The target is 2,4-dihydroxyhept-2-ene-1,7-dioic acid aldolase from Rhizobium sp. Root1204, or possibly one domain of it: MREATTRFATENGQKYLTQLCKHFAHKIDVTQSGDQGELRFSCGTGYLKAKSDGLHIRVLSPDDTNLNDTKSVIEDHLLRFAFRENAGPLVWYPVGSATVNFLEDKDDQD

The starting design is a 66-residue minibinder: PSPEEALRAFQEEMKRLHKTLSVAEFLRVAAERDAEMKRRAKEHYAPPVAQRFENALDELVDSLPQ

Co-folded model of the target and the binder:
């Protein structure tokens, strides 16, 4: 499994969490509980949490291709809903990146 | 104009622009029109009315293709 995280800095994290969950609710399996949400795409799962400093997003997918698709679908929709904020692209931090940079990179090939 | 009439006119204009502009152009214009409507609503309407304009635009953006 491949994993990445990001944070969209905003005062409106709860609003965007709700918008994302509502948008996808008729398309995929979605769970929202207060300040947390889960979006289960065919390419991967997004775990969202609204905090005071923004919307925190963790993505989990079977491989890098699916991980990139899951990142893209979430990011594209979030930035659309956040059109008022003039935000640039999200910066994603792969969790395996730190492990891969040490030794596991050779064994954890796509 | 009444808040209802102003909201309807805003919605109709944004729907028209949605049909004629690319997604990127529409979102840029939407941000500009949202800011204009917030300024006018602050001067002319109560805060719940400003929220109705914001909600209407959010709904239209949600309906954009993929």
């Amino acid at each position: 499994m491949r994993e990445a995280t990001t944070r969209f800095a905003t005062e409106n994290g709860q609003k965007y969490l709700t918008q994302l969950c509502k948008h996808f609710a008729h398309k995929i399996d979605v769970t929202q509980s207060g300040d947390q949400g889960e979006l289960r795409f065919s390419c991967g799962t997004g775990y969202l949490k609204a905090k005071s400093d923004g919307l925190h997003i963790r993505v989990l997918s079977p491989d890098d291709t699916n991980l990139n698709d899951t990142k893209s679908v979430i990011e594209d929709h979030l930035l659309r809903f956040a059109f008022r904020e003039n935000a640039g692209p999200l910066v994603w931090y792969p969790v395996g990146s730190a492990t891969v940079n040490f030794l596991e990179d050779k064994d954890d090939q796509d | 104009p009444s808040p209802e009439e102003a909201l309807r006119a805003f919605q109709e204009e944004m729907k028209r622009l949605h049909k004629t502009l690319s997604v990127a152009e529409f979102l840029r214009v939407a941000a500009e029109r949202d800011a204009e409507m917030k300024r006018r609503a602050k001067e002319h309407y109560a805060p719940p009315v400003a929220q109705r304009f914001e909600n209407a635009l959010d709904e239209l953006v949600d309906s954009l293709p993929q």

The site on the target is mostly helical. It offers the aromatic rings of F81 and F83, the positive charges of K15, R80 and R84, and a polar edge that includes Q19, H23 and H77, along with K27 in a loop. The binder meets it with helix 2, helix 3 and the loop that forms its C-terminal tail. All structures and binding outcomes here come from computation, not measurement.

Binder L64, in the tail, only grazes target R80. Could L64F give the binder a tighter hold on the target?

Prediction: No, a far looser hold. The mutant has no reliable bound arrangement. A rigid ring may be hard to accommodate here, though so faint an original contact explains little.

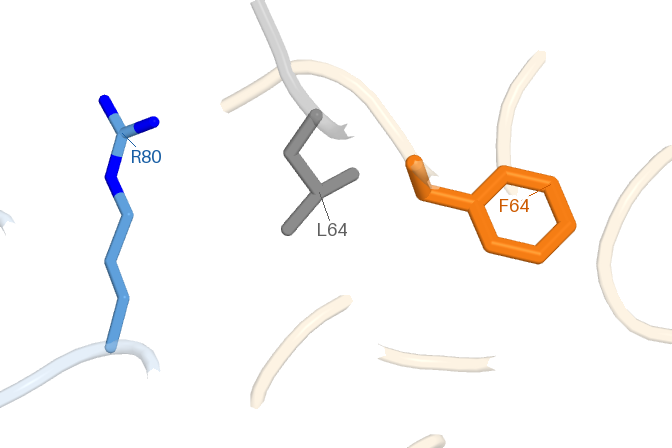
L64F overlaid on the earlier design's pose near target R80, with the old side chain gray, the new one orange and the target blue. These views use one predicted model apiece and draw its polar contacts as dashes; only those that persist from model to model count as bonds in the text.

Binder K38, on helix 2, sits near target R84, positive beside positive. How would you describe the impact of K38L on binding?

Prediction: Negative, most likely. L38 makes no lasting contact, and binder E54 loses both its salt bridge to target K15 and its packing against R84. Perhaps the lysine helps position nearby acidic side chains, which would outweigh its repulsion.

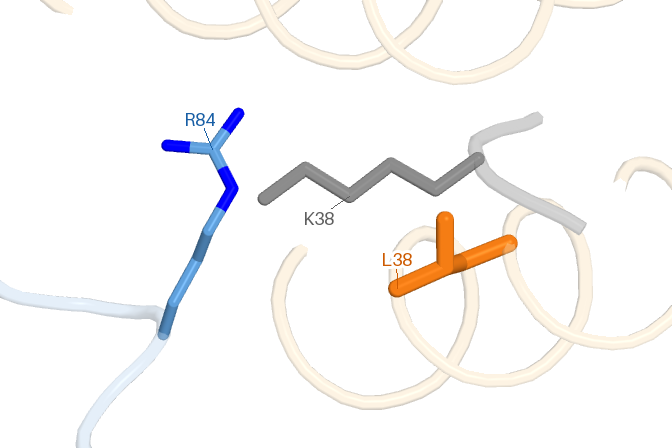
K38L beside target R84.

Binder V61, on helix 3, rests against target R80 and F83. Does the V61Y mutant bind less or more avidly than the running best, still the starting design?

Prediction: Far less avidly. No convincing complex emerges. Valine lies in the middle of the interface, where a much larger tyrosine probably cannot fit.

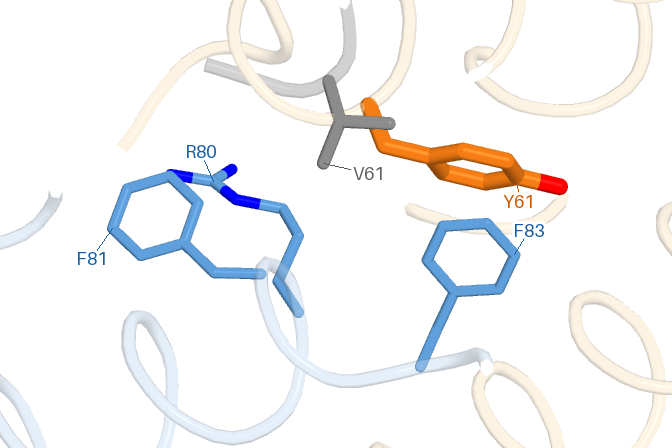
V61Y with target R80, F81 and F83.

Binder Q66, the terminal residue, brushes target R80. Claim: the Q66I mutant and the running best bind about equally. True or false?

Prediction: False; the mutant binds far worse. Its placement on the target becomes uncertain. The exposed tail may prefer a polar residue, but the contacts do not account for so large an effect.

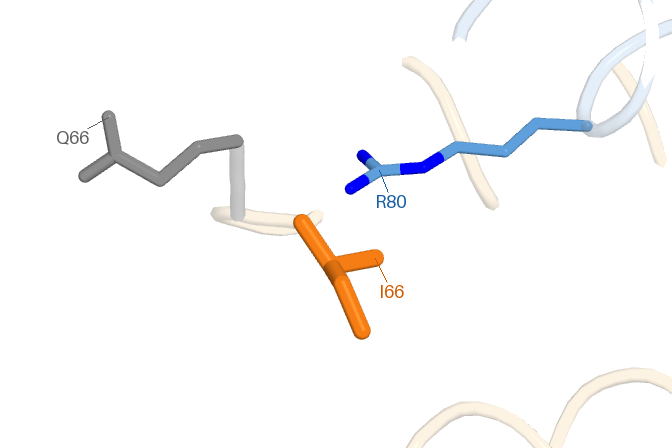
Q66I overlaid on the earlier pose, near target R80.

Binder D62, on helix 3, hydrogen-bonds to target H23, including through the backbone, and lies against F81. With D62E, does the binder become less sticky?

Prediction: No, it becomes stickier. E62 keeps the backbone bond to H23 and the contact with F81. It also hydrogen-bonds to and leans on Q19, and forms a salt bridge with target K22. The extra methylene seems to bring these partners within reach. D62E is carried forward into the running best.

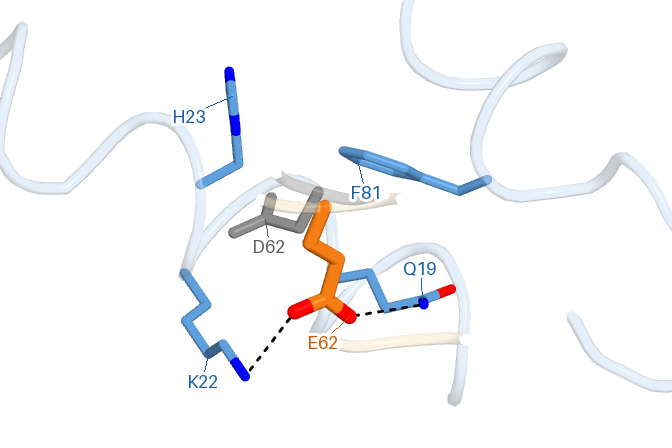
D62E among target Q19, K22, H23 and F81.

Next door on helix 3, binder S63 has no persistent contact with the target. Could S63K tighten the hold?

Prediction: No, a looser hold. K63 finds no partner either, and binder E62 stops packing against target Q19. The new positive charge may distract the glutamate, or be unwelcome near an already basic site.

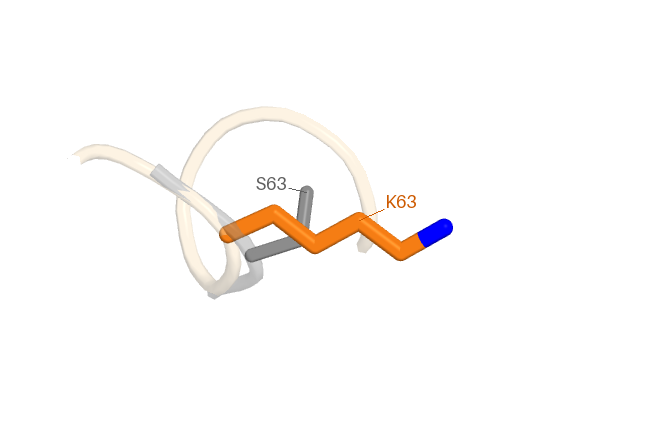
S63K, with no target residue close enough to draw.

Binder V49, on helix 3, makes no regular contact. E62 engages target Q19, K22, H23 and F81, while L64 now lies against R80 and shares a backbone hydrogen bond with it. What is the impact of V49L, E62D and L64F together?

Prediction: Strongly negative, most likely. The binder finds no dependable position. This mutant restores the starting aspartate and includes a phenylalanine that already fared badly alongside it, but the blame cannot be divided among the changes.

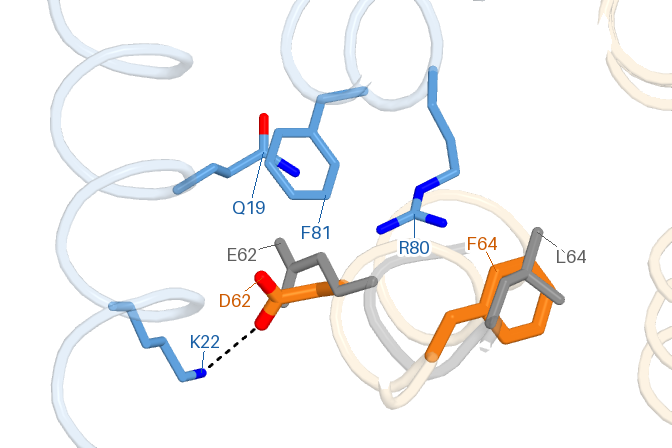
E62D and L64F with target Q19, K22, R80 and F81.

Now keep E62 and change only binder L64, with its packing and backbone bond to target R80. Does this L64F mutant bind less or more avidly than the running best?

Prediction: Far less avidly. Again the complex is poorly defined. With either acid at position 62, the ring alone appears to unsettle this version of the binder.

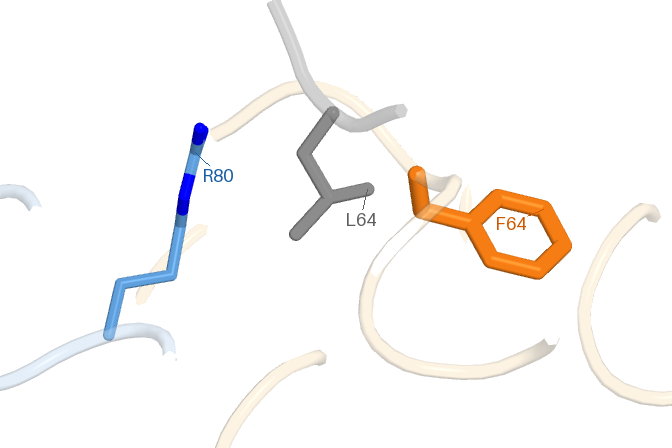
L64F overlaid on the earlier pose, beside target R80.

On helix 2, binder L27 touches target R80 and F83, and A30 touches F83. On helix 3, V61 touches R80, F81 and F83. Claim: a mutant with L27F, A30Q and V61L binds about as well as the running best. True or false?

Prediction: False; it binds far worse. No trustworthy binding mode is found. All three changes add bulk around F83, so crowding is a plausible cause, though none is singled out.

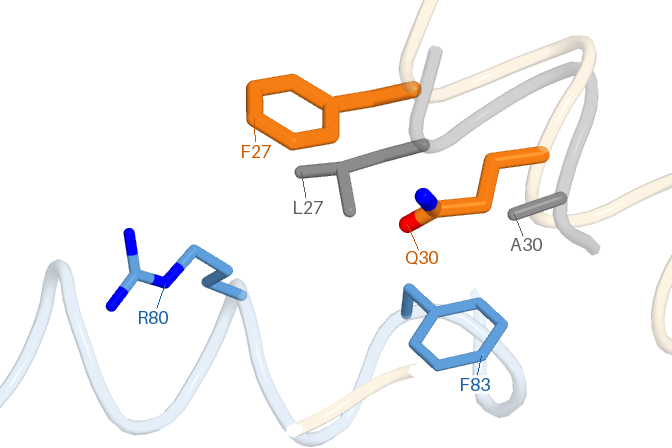
L27F and A30Q overlaid on the earlier pose, with target R80 and F83.

Binder A31, on helix 2, lies against target F83. E62 holds the polar edge and F81, and tail residue P65 has a backbone hydrogen bond with R80. With A31M, E62Q and P65E, does the binder become less sticky?

Prediction: Yes, much less sticky. The mutant does not settle clearly on the site. Methionine may crowd F83, glutamine cannot form the salt bridge to K22, and losing proline may loosen the tail. Any of these could contribute.

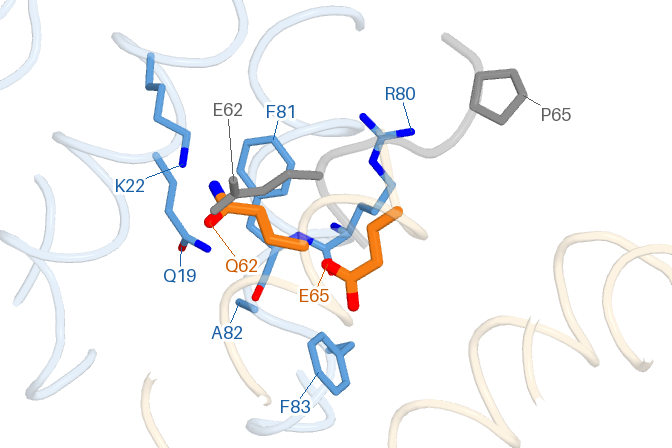
E62Q and P65E overlaid on the earlier pose, with target Q19, K22, R80, F81, A82 and F83.

Binder A35, on helix 2, has no sustained contact with the target. Could A35R give a tighter hold?

Prediction: No, a far looser hold. The bound arrangement is unresolved. Repulsion from target R84 is conceivable in this setting, but there are no reliable contacts to support that explanation.

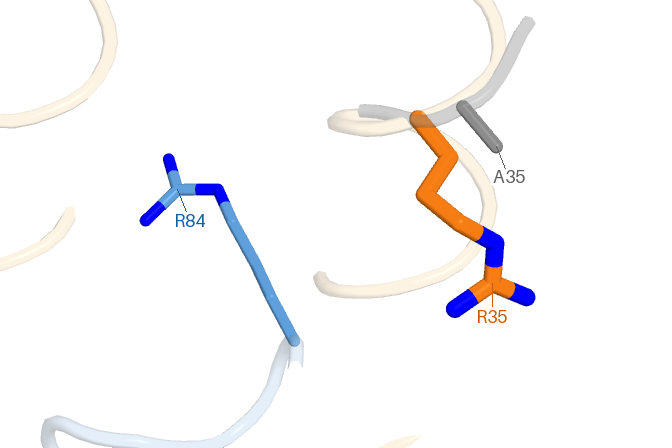
A35R overlaid on the earlier pose, near target R84.

Neither binder A35 nor Y45, in the loop before helix 3, steadily touches the target, while L64 packs and bonds with R80. How would you describe the impact of A35R, Y45G and L64F together?

Prediction: Strongly positive, most likely. R35 and G45 make no steady contact, and F64 packs against R80 without the backbone bond. Binder P65 trades its backbone bond with R80 for one with target K27, and L57 comes off F83. These shifts do not explain the gain.

A35R and L64F each fare badly alone, so their effects evidently depend on context. Glycine might let the helices settle differently, but Y45G is never tried alone and cannot be given the credit. All three changes enter the running best.

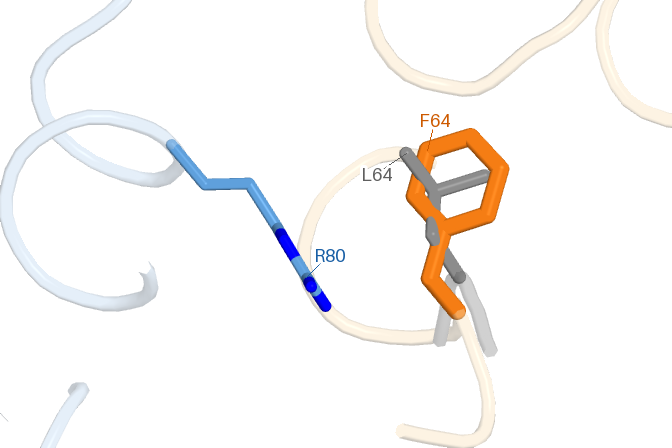
L64F against target R80.

Binder E54, on helix 3, now meets target R84 through packing, a salt bridge and a backbone hydrogen bond. Does the E54K mutant bind less or more avidly than the running best?

Prediction: About equally avidly. K54 keeps only the backbone bond. Binder L57 returns to F83, K38 is no longer close to R84, and F64 leaves R80. Gains and losses may cancel, and a backbone bond needs no particular charge. The running best keeps E54.

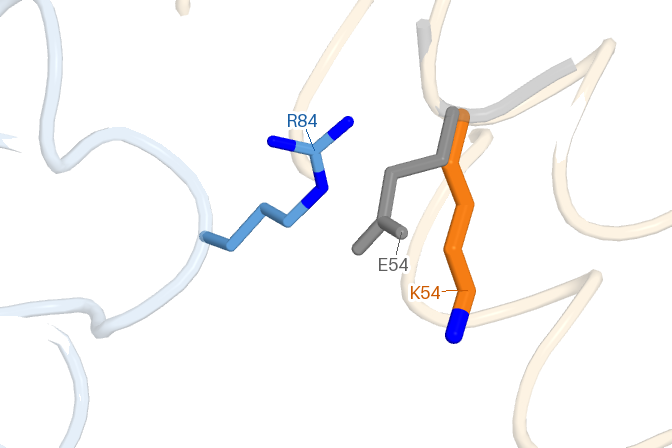
E54K beside target R84.

In the running best, binder E62 hydrogen-bonds to target Q19 and packs against Q19 and F81, but no longer pairs with K22. Claim: E62D leaves binding about the same. True or false?

Prediction: False; the mutant binds better. D62 recovers the hydrogen bonds to H23 and stays against F81. Binder E54 regains its salt bridge to K15 and L57 its contact with F83, while F64 lets go of R80 and P65 of K27.

This reverses the earlier preference. Glutamate's length may pay off when it can reach K22, whereas here the shorter acid seems to seat helix 3 better. E62D is carried forward.

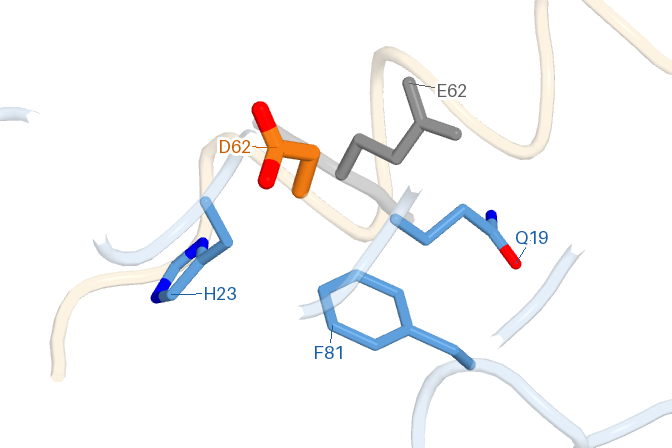
E62D with target Q19, H23 and F81.

Binder A30 presents its methyl group to target F83. With A30I, does the binder become less sticky?

Prediction: Yes, much less sticky. I30 still touches F83, so no lost contact accounts for the drop. The branched side chain probably fits poorly where alanine allows a close approach, and it is also less suited to a helix.

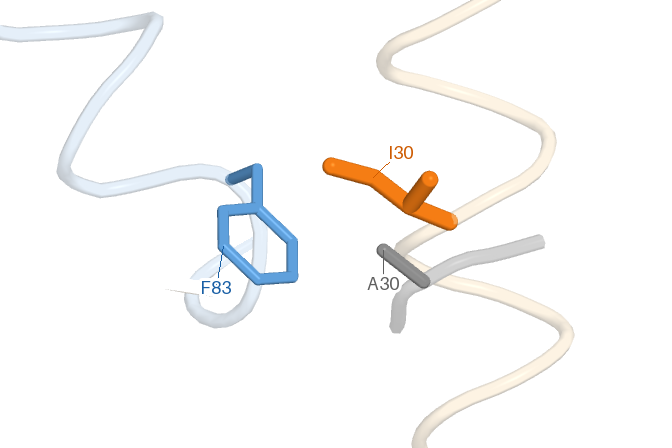
A30I against target F83.

Binder E54 pairs with target K15 and packs and bonds with R84. D62 bonds to H23 and touches F81, and Q66 skims K27, H77 and R80. Could E54N, D62Y and Q66W together tighten the hold?

Prediction: No, a far looser hold. N54 retains only the backbone bond to R84. Y62 lies on H23 and F81, W66 spreads over H23, H77, R80 and F81, and binder V61 loses F81. The added aromatic packing apparently fails to repay the lost polar bonds and negative charge, though the changes cannot be judged separately.

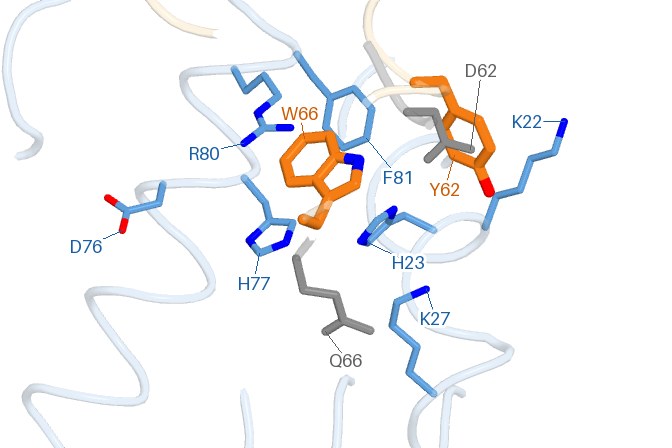
Q66W and D62Y with target K22, H23, K27, D76, H77, R80 and F81.

The overall best carries A35R, Y45G and L64F, with position 62 back to aspartate. It has a confidently modelled interface and is predicted to bind far better than the start: PSPEEALRAFQEEMKRLHKTLSVAEFLRVAAERDREMKRRAKEHGAPPVAQRFENALDELVDSFPQ

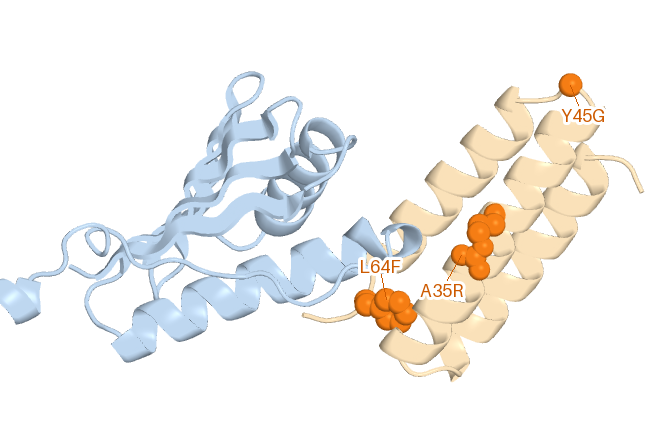
The final complex, with the target pale blue, the binder pale orange and side chains that differ from the start as orange spheres.

What does this target want from a binder? The predictions favor a snug nonpolar cradle for target F83, built from binder L27, A30, A31, L57 and V61, with L27 and V61 also meeting R80 and V61 reaching F81. Alanine is favored at position 30 and valine at 61, and every mutant that enlarges this cradle fares much worse.

Around it, the predictions favor acids: binder D34 and D58 facing target R84, and D58 and E54 facing K15, although position 54 tolerates lysine. Position 62 suits an acid that hydrogen-bonds to H23 or Q19 while resting on F81, with the better length depending on the rest of the binder.

They argue against leucine in place of K38, lysine at 63, isoleucine at 66, and trading polar bonds for large rings. R35 and F64 are favored only in combination with G45, so the three are best kept together, even though none makes a steady contact in the final model.